Editing the binding loops of a nanobody against riboflavin synthase

The starting design is a 126-residue nanobody that sits across neighbouring strand and helix surfaces of riboflavin synthase, using all three CDRs. Both the structures and the binding changes described here come from computation, with nothing measured at the bench.

Target: MFTGIIEELGEVLAVEILSDAARFTIRGPVVTADATHGASIAVNGVCLTVTDPTGADTLAEGRFTADVMAESLSRSSLGDLAPGDRVNLERPMSAAGRFGGHIVQGHVDGTGTVLARSPSEHWEVVSIGLPARLARYVVEKGSITVDGISLTVASVSDAAAAGESAFTVSLIPATLAQTTLGIKRPGARVNLEVDVIAKYTERLLAGPARIADPEGAAPEGSDPEGSDPEGAALAAASAGAAR

Starting nanobody: QVQLVESGGGLVQAGDSLRLSCAASGRTSQVFVMAWFRQAPGKEREFVAAINRLLGDTYYADSVRGRFTISKDNAKNTVNLRMNSLKSEDTAIYYCAASERLNIPYLDEPEEYNYWGQGTQVTVSS

Here is the predicted structure of the unmutated complex.
């Protein structure tokens, strides 16, 4: 369980192919300070398990490795990462901790694309493309997670492109300085996790219904409107916003 | 560093089949995408096919789709191109290429690839 309050802007040091996974080596001296083999660390909102690649001085050096299965790479923006790229890092919430954001599982619901950025004197508004299958879970003033950042949805619209929804978030200077959303430009992919409460509410209100009706309806089948690895999760709240 | 060595080229008749192989050596754990390009005399190098070694996704130029099949054997660090129903237009030097990027935005652009082989000649007589 995470909060969506980013602790550290880390750096990818290496990406290596394994048989059915990629091994990421990541610099993150803050999040590794108390980490052990088998610990969890969220990387751009994806919950990863710290591995011990034999000869385990990496944690003492402020680095960790994590193996990401091929399916997880296909369903998230982690597949876009290369050495030198920056990543949002968060440790799991302690039992004595506070929710500075909202409940974040670290299970990405899908990916979005940064569509536009509109800087102003005190904040920056970022517009993000939203897969149609996730739009029903995203509401104005609701919580959403973008690259692991808990943000408040400022607005929602269907006007970004034909058949594509979008939402906006307002980013304060701290979020811009300390996270990937200060770096990513229009065209960049971001991981999305919707507020898990919205998914539970939908499931519980639907009752014991069958998974899908065939065709005729906009099929929520395996292929949304054609872009992202879909695979899965979007949530919002503003990181570092007054709460 | 990564070295790429192509093999399997030769002279064949139109309608025949050939299988090209590309063996990678060196730091192959950094190689995620492997591809075939070809260059006919007097022409620019053109994309033929690519495969993602981890994800398994395959990509083909329109001119070869349905006739050529790219495959991988990660245990041997090889990528193969089976070329069926060969035409005289397929006559070219075939180059193996490799990228360290897991996700490449423009698979058909030569500048997206970090490593290149020496090439193998394929000649299709009519």
């Amino acid at each position: 369980m995470f909060t969506g309050i980013i602790e550290e802007l880390g750096e990818v040091l290496a990406v290596e192919i394994l048989s059915d996974a990629a091994r990421f080596t990541i610099r993150g001296p803050v999040v590794t300070a108390d980490a052990t083999h088998g610990a969890s660390i969220a990387v751009n909102g994806v919950c990863l398990t710290v591995t011990d690649p034999t000869g385990a001085d990496t944690l003492a050096e402020g680095r960790f490795t994590a193996d990401v299965m091929a399916e997880s790479l296909s369903r998230s923006s982690l597949g876009d990462l290369a050495p030198g790229d920056r990543v949002n890092l968060e440790r799991p919430m302690s039992a004595a901790g506070r929710f500075g954001g909202h409940i974040v599982q670290g299970h990405v619901d899908g990916t979005g694309t940064v569509l536009a950025r509109s800087p102003s004197e005190h904040w920056e508004v970022v517009s993000i493309g939203l897969p149609a299958r996730l739009a029903r879970y995203v509401v104005e003033k609701g919580s959403i997670t973008v690259d692991g950042i808990s943000l408040t949805v400022a607005s929602v619209s269907d006007a970004a492109a034909a058949g594509e929804s979008a939402f906006t978030v307002s980013l304060i200077p701290a979020t811009l300085a300390q996270t990937t959303l200060g770096i990513k430009r229009p065209g960049a992919r971001v991981n999305l996790e919707v507020d898990v409460i919205a998914k539970y509410t939908e499931r519980l209100l639907a009752g014991p219904a069958r998974i899908a009706d065939p065709e005729g309806a906009a099929p929520e089948g395996s292929d949304p409107e054609g872009s992202d690895p879909e695979g899965a999760a979007l949530a919002a709240a503003s990181a570092g916003a007054a709460r | 560093q990564v070295q790429l060595v192509e093999s399997g080229g030769g002279l064949v008749q139109a309608g025949d089949s050939l299988r090209l192989s590309c063996a990678a050596s060196g730091r192959t754990s950094q190689v995620f995408v492997m591809a075939w390009f070809r260059q006919a005399p007097g022409k620019e190098r053109e994309f033929v096919a690519a495969i993602n070694r981890l994800l398994g996704d395959t990509y083909y130029a329109d001119s070869v789709r349905g006739r050529f099949t790219i495959s991988k054997d990660n245990a041997k660090n090889t990528v193969n191109l089976r070329m069926n129903s060969l035409k005289s237009e397929d006559t070219a030097i075939y180059y193996c290429a490799a990228s360290e990027r897991l996700n490449i935005p423009y698979l058909d652009e030569p500048e997206e690839y970090n490593y290149w082989g020496q090439g193998t000649q394929v000649t299709v007589s009519s």

Numbering runs sequentially along each chain, with no antibody scheme. In CDR1, S29 makes a backbone-to-backbone hydrogen bond with target I17, and F32 lies against target strand residues V15, E16, I17 and A22. In CDR2, L54 nestles among target I17, D20, A21, A22 and A70, while L55 rests on A70. CDR3 covers the helical side, where L102 meets target L73 and G79, and N103 leans on G79 and hydrogen bonds to D80. Each round is compared with the parent, meaning the best design so far.

Round 1 is S29W/V31A/L54W/L102Y, which is expected to reduce affinity sharply. The variant cannot be placed reliably on the target, so there are no new contacts to read. Three positions that engage the target gain large aromatic rings, and V31, which grazed target I17, shrinks. Crowding is plausible, but no single edit can be blamed yet.

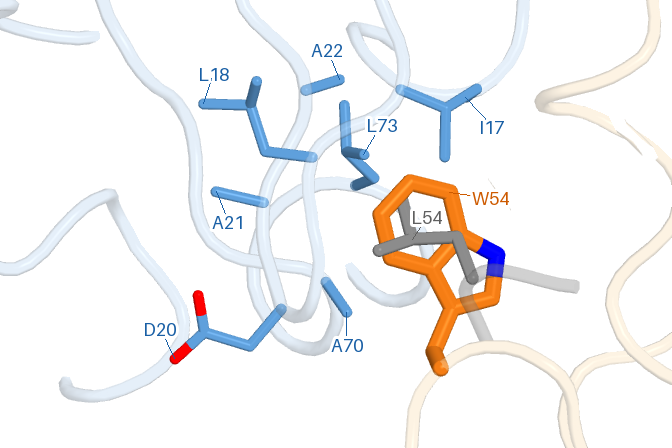
L54W near target I17, D20, A21, A22 and A70, with the old side chain gray, the new one orange and the target blue. Here and below, any dashes link polar atoms that lie close in one sampled model; some don't hold up in repeat predictions, and the text doesn't count them.

Round 2 tries L54W alone, and a large loss of affinity is again expected. With the placement just as uncertain, this edit is enough by itself to upset the complex. Leucine fits between target I17 and several alanines, and the likely problem is that a broad, rigid indole cannot use the same space. The starting design stays the parent.

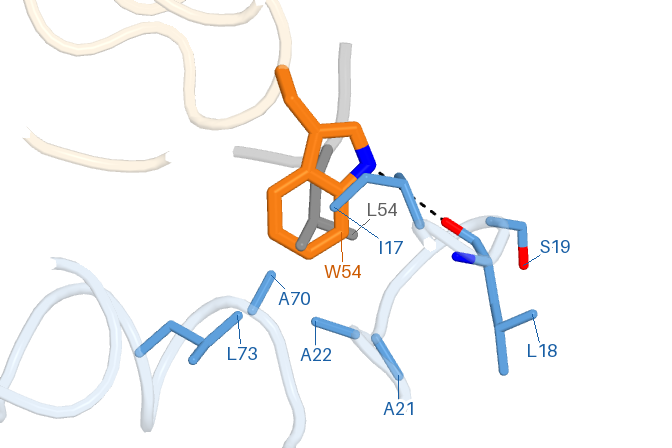
L54W with target I17, A21, A22, A70 and L73.

In round 3, S29L/F32L/L54F/L102Y is expected to reduce affinity greatly. No dependable binding mode emerges. The edits take the ring away from the target's V15 to I17 stretch and put one into the leucine site at binder position 54. Given round 2, L54F is a reasonable suspect, though F32L could matter as much.

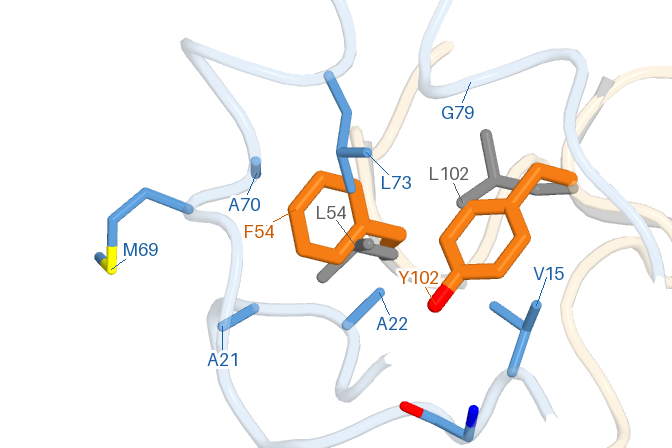
L54F and L102Y, overlaid on the parent's pose, with target A21, A22, A70, L73 and G79.

Round 4 brings S29G/R53P/L55F and a steep expected drop in affinity. Here too the docking is unresolved. Glycine may loosen the backbone that bonds to target I17, proline restricts CDR2 right beside L54 where R53 had brushed I17, and phenylalanine adds bulk over target A70. Any of these could disturb the fit.

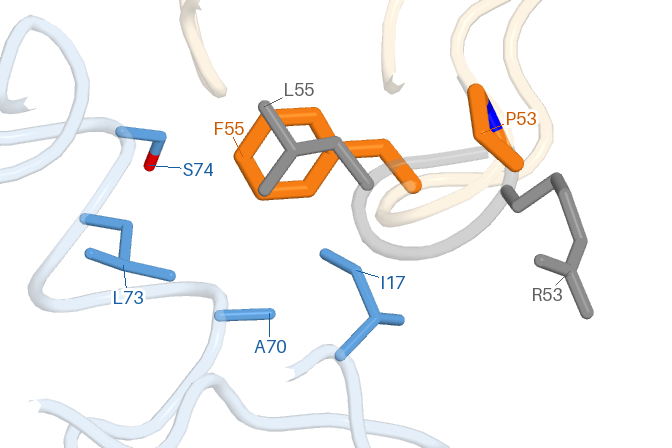
L55F and R53P with target I17, A70, L73 and S74.

Round 5 is the single edit L107P, which is expected to enhance affinity. Neither leucine nor proline at this CDR3 position keeps in contact with the target, and the hydrogen bond from binder N103 to target D80 actually drops out, so the contacts do not explain the gain. Proline limits backbone freedom and might help hold the loop in a useful shape. This variant becomes the parent.

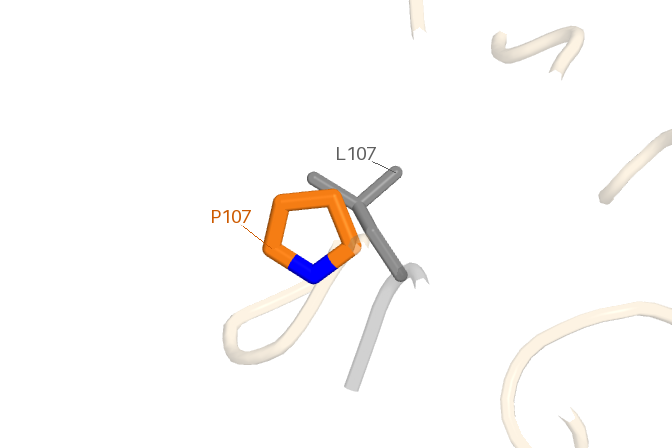
L107P, with no target residue close enough to draw.

Round 6 adds M34V/E100L/L102F, and affinity is expected to improve. The nanobody shifts on the target. F102 keeps the leucine's contacts with target L73 and G79, reaches S74 as well, and forms a backbone-to-backbone hydrogen bond with G79. L100 skims target L81, where the glutamate had no lasting contact, and position 34 stays off the interface.

Unedited residues respond too. Binder R101 now lies against target A82 and forms a salt bridge with D85, and N103 hydrogen bonds to the backbone of target L73, while L54 gives up target A22. A larger ring may cover the helix better, and removing the glutamate may ease the approach to acidic target D80 and D85. The credit belongs to the set, and all three edits carry forward.

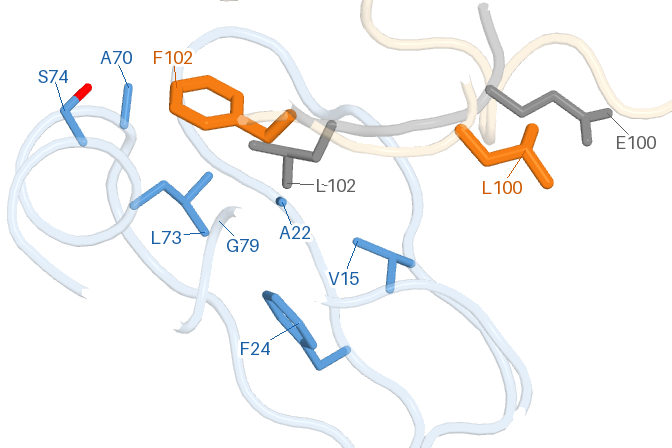
L102F and E100L with target V15, A22, A70, L73, S74 and G79.

For round 7, S29W/V31I/F32Y/L100M, the expected result is much lower affinity. The variant has no trustworthy position on the target. In the parent, binder residues 29, 31 and 32 all meet target I17, so enlarging them together may overfill that area. Methionine replaces a leucine with only slight contact at L81, which makes it a less obvious cause.

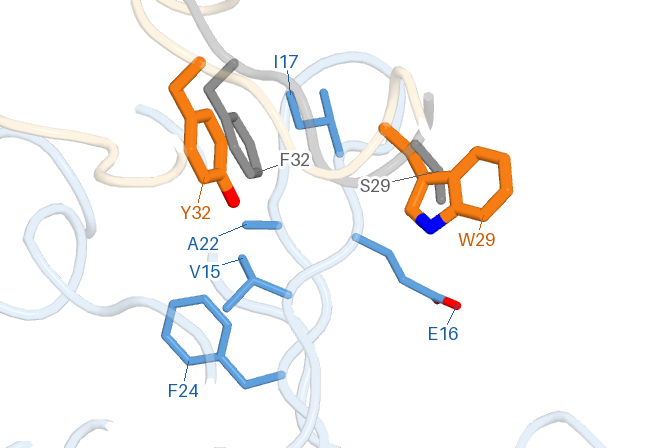
F32Y and S29W with target V15, E16, I17, A22 and F24.

Round 8 tests V33N/L55T/F102V/P110E and is expected to reduce affinity substantially. V102 still meets target L73 and G79 and keeps the backbone bond, but no longer reaches S74. Its neighbour N103 loses both its close contact and its hydrogen bond with target D80, a bond that is present again in this parent. T55 retains a light touch on target A70 but not S74, and positions 33 and 110 stay clear of the target. Short, branched valine seems a poor stand-in for the ring, although the other edits may contribute.

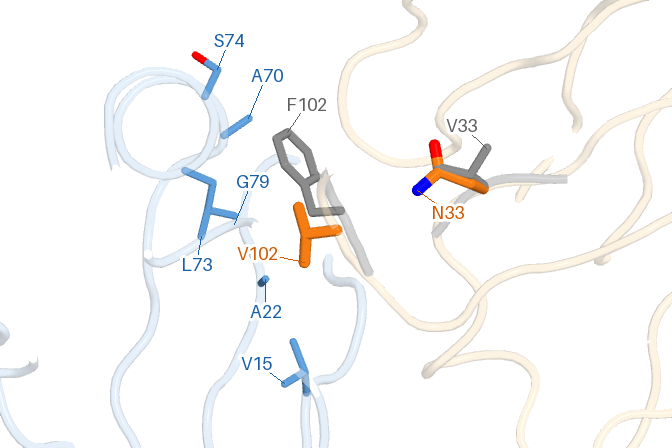
F102V and V33N with target V15, A22, A70, L73, S74 and G79.

With V34M/R53L/F102V in round 9, affinity is expected to fall a long way. V102 loses target S74 and this time the backbone bond to G79 too, while binder N103 lets go of target D80 and the L73 backbone. L53 grazes target I17 as arginine did, and M34 has no persistent contact. Both F102V variants weaken the hold of N103, which suggests that the ring helps position its neighbour. The parent is unchanged.

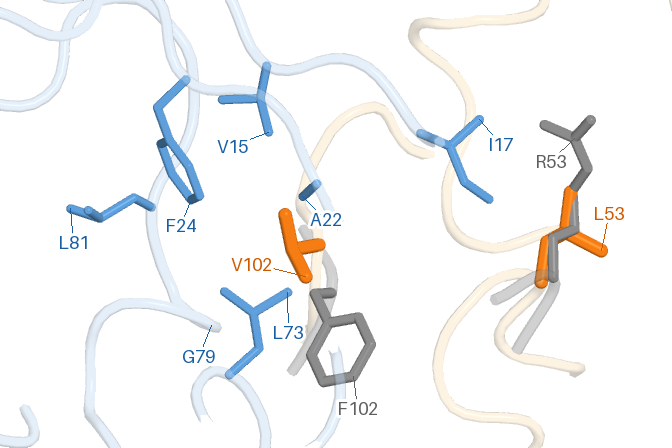
F102V and R53L with target V15, I17, A22, L73, G79 and L81.

Round 10, R53L/L55V/I104L/Y106H, is expected to enhance affinity. Very little changes at the interface: L53 still brushes target I17, V55 brushes A70 but no longer S74, and positions 104 and 106 remain out of regular contact. The contacts offer no clear reason for the gain, and subtler effects on loop shape are possible. All four edits enter the parent. R53L being acceptable here also makes it a less likely culprit in round 9.

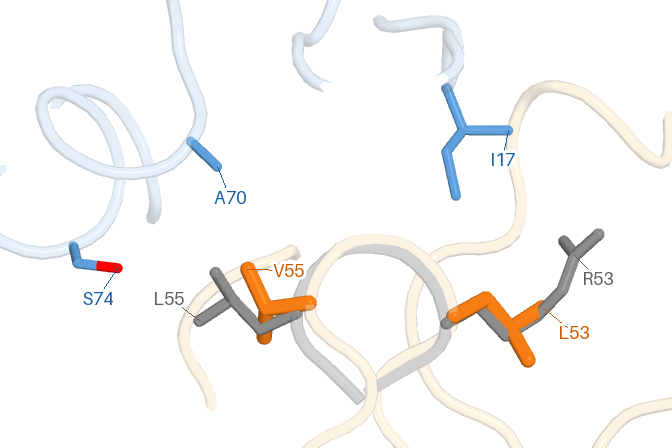
L55V and R53L with target I17, A70 and S74.

Round 11 applies F32Q/V34M/V55G, with a major reduction in affinity expected. The modelled complex is too uncertain to interpret. Glutamine puts a polar amide where the ring covered the largely nonpolar patch around target V15, I17 and A22, and glycine removes the side chain next to A70. V34M only restores the starting residue, so I would suspect F32Q first, without being able to separate the three.

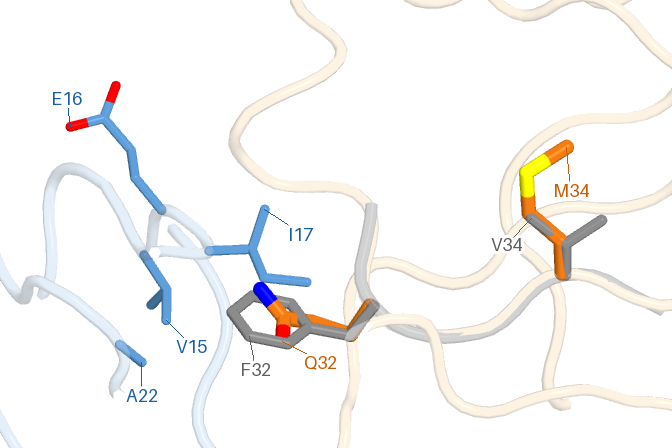
F32Q and V34M, overlaid on the parent's pose, with target V15, E16, I17 and A22.

In round 12, F102Y is expected to leave affinity essentially unchanged. Tyrosine preserves the contacts with target L73, S74 and G79 and the backbone bond to G79, and it adds a hydrogen bond to S74. A hydroxyl has to give up water to make such a bond, which may cancel the benefit. The ring appears to be the useful part, and the parent keeps F102.

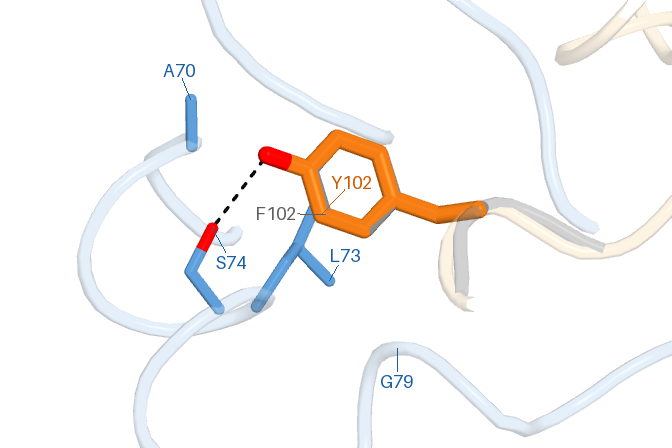
F102Y with target A70, L73, S74 and G79.

Round 13 is S29L/F32I/L100V, expected to reduce affinity heavily. L29 keeps the backbone bond to target I17, and V100 skims target L81, A82 and P83 just as leucine does in the parent. The visible loss is at position 32, where isoleucine holds only target I17 and gives up V15, E16 and A22. This suggests that being hydrophobic is insufficient there, and that the reach and flat face of phenylalanine matter.

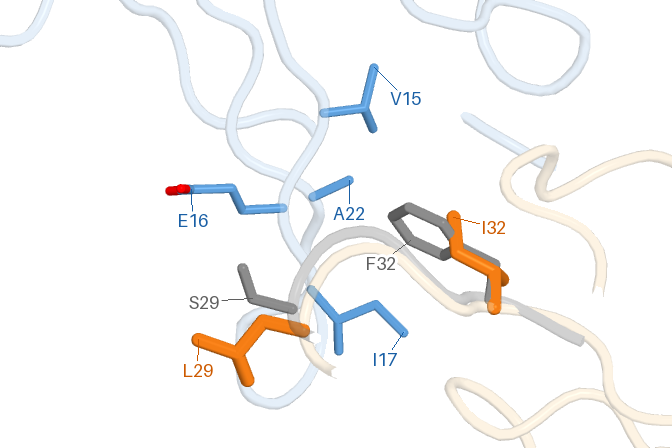
F32I and S29L with target V15, E16, I17 and A22.

Round 14 combines S29Y/F32I/R101Q, and far weaker affinity is expected. The nanobody finds no convincing placement. Besides repeating F32I and adding bulk near target I17, the set removes an arginine that hydrogen bonds to the target's D80 backbone, lies along A82 and pairs with D85. Shorter, neutral glutamine cannot make that salt bridge, so both ends of the interface may suffer.

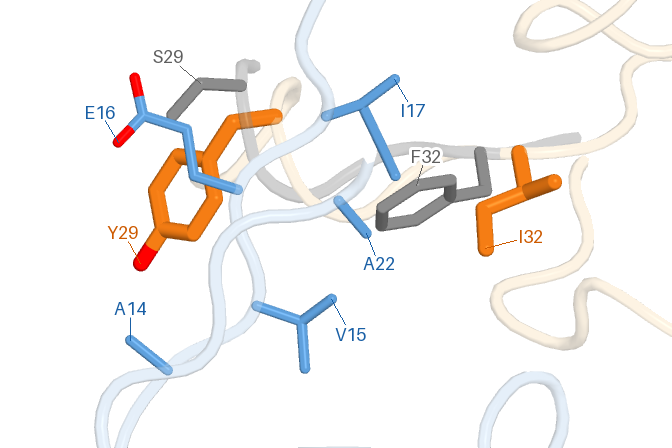
S29Y and F32I with target A14, V15, E16, I17 and A22.

The best design overall is the round 10 parent, carrying M34V/R53L/L55V/E100L/L102F/I104L/Y106H/L107P. Its interface is predicted with confidence, and it is expected to enhance affinity greatly over the start.

Final nanobody: QVQLVESGGGLVQAGDSLRLSCAASGRTSQVFVVAWFRQAPGKEREFVAAINLLVGDTYYADSVRGRFTISKDNAKNTVNLRMNSLKSEDTAIYYCAASLRFNLPHPDEPEEYNYWGQGTQVTVSS

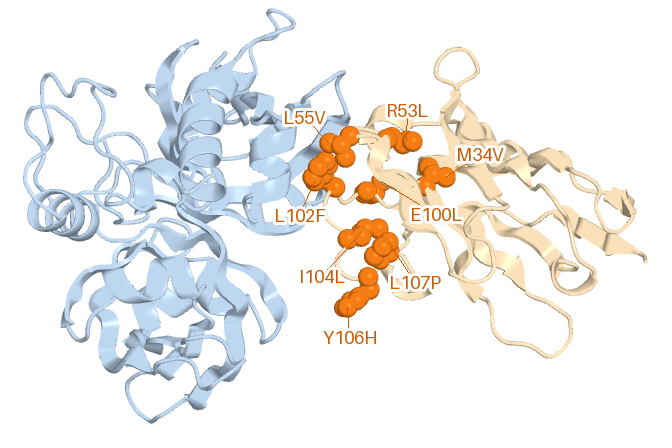
The whole final complex, with the target pale blue, the nanobody pale orange and side chains that differ from the start shown as orange spheres.

On the strand side of this target, the predictions favor a binder backbone bond from position 29 to target I17, phenylalanine at 32 across V15 to I17 and A22, and leucine at 54 between I17, D20, A21 and A70. On the helical side, they favor phenylalanine or tyrosine at binder position 102 over target L73, S74 and G79. That ring is flanked by R101, whose long, positive side chain reaches target D85, and N103, which hydrogen bonds with target L73, G79 and D80. Proline at binder position 107 helps without direct contact.

The predictions argue against tryptophan at binder position 54, the one harmful edit tested alone. From combined edits, and so less firmly, they also discourage valine at 102, replacing S29 or F32, and giving up the charge at 101.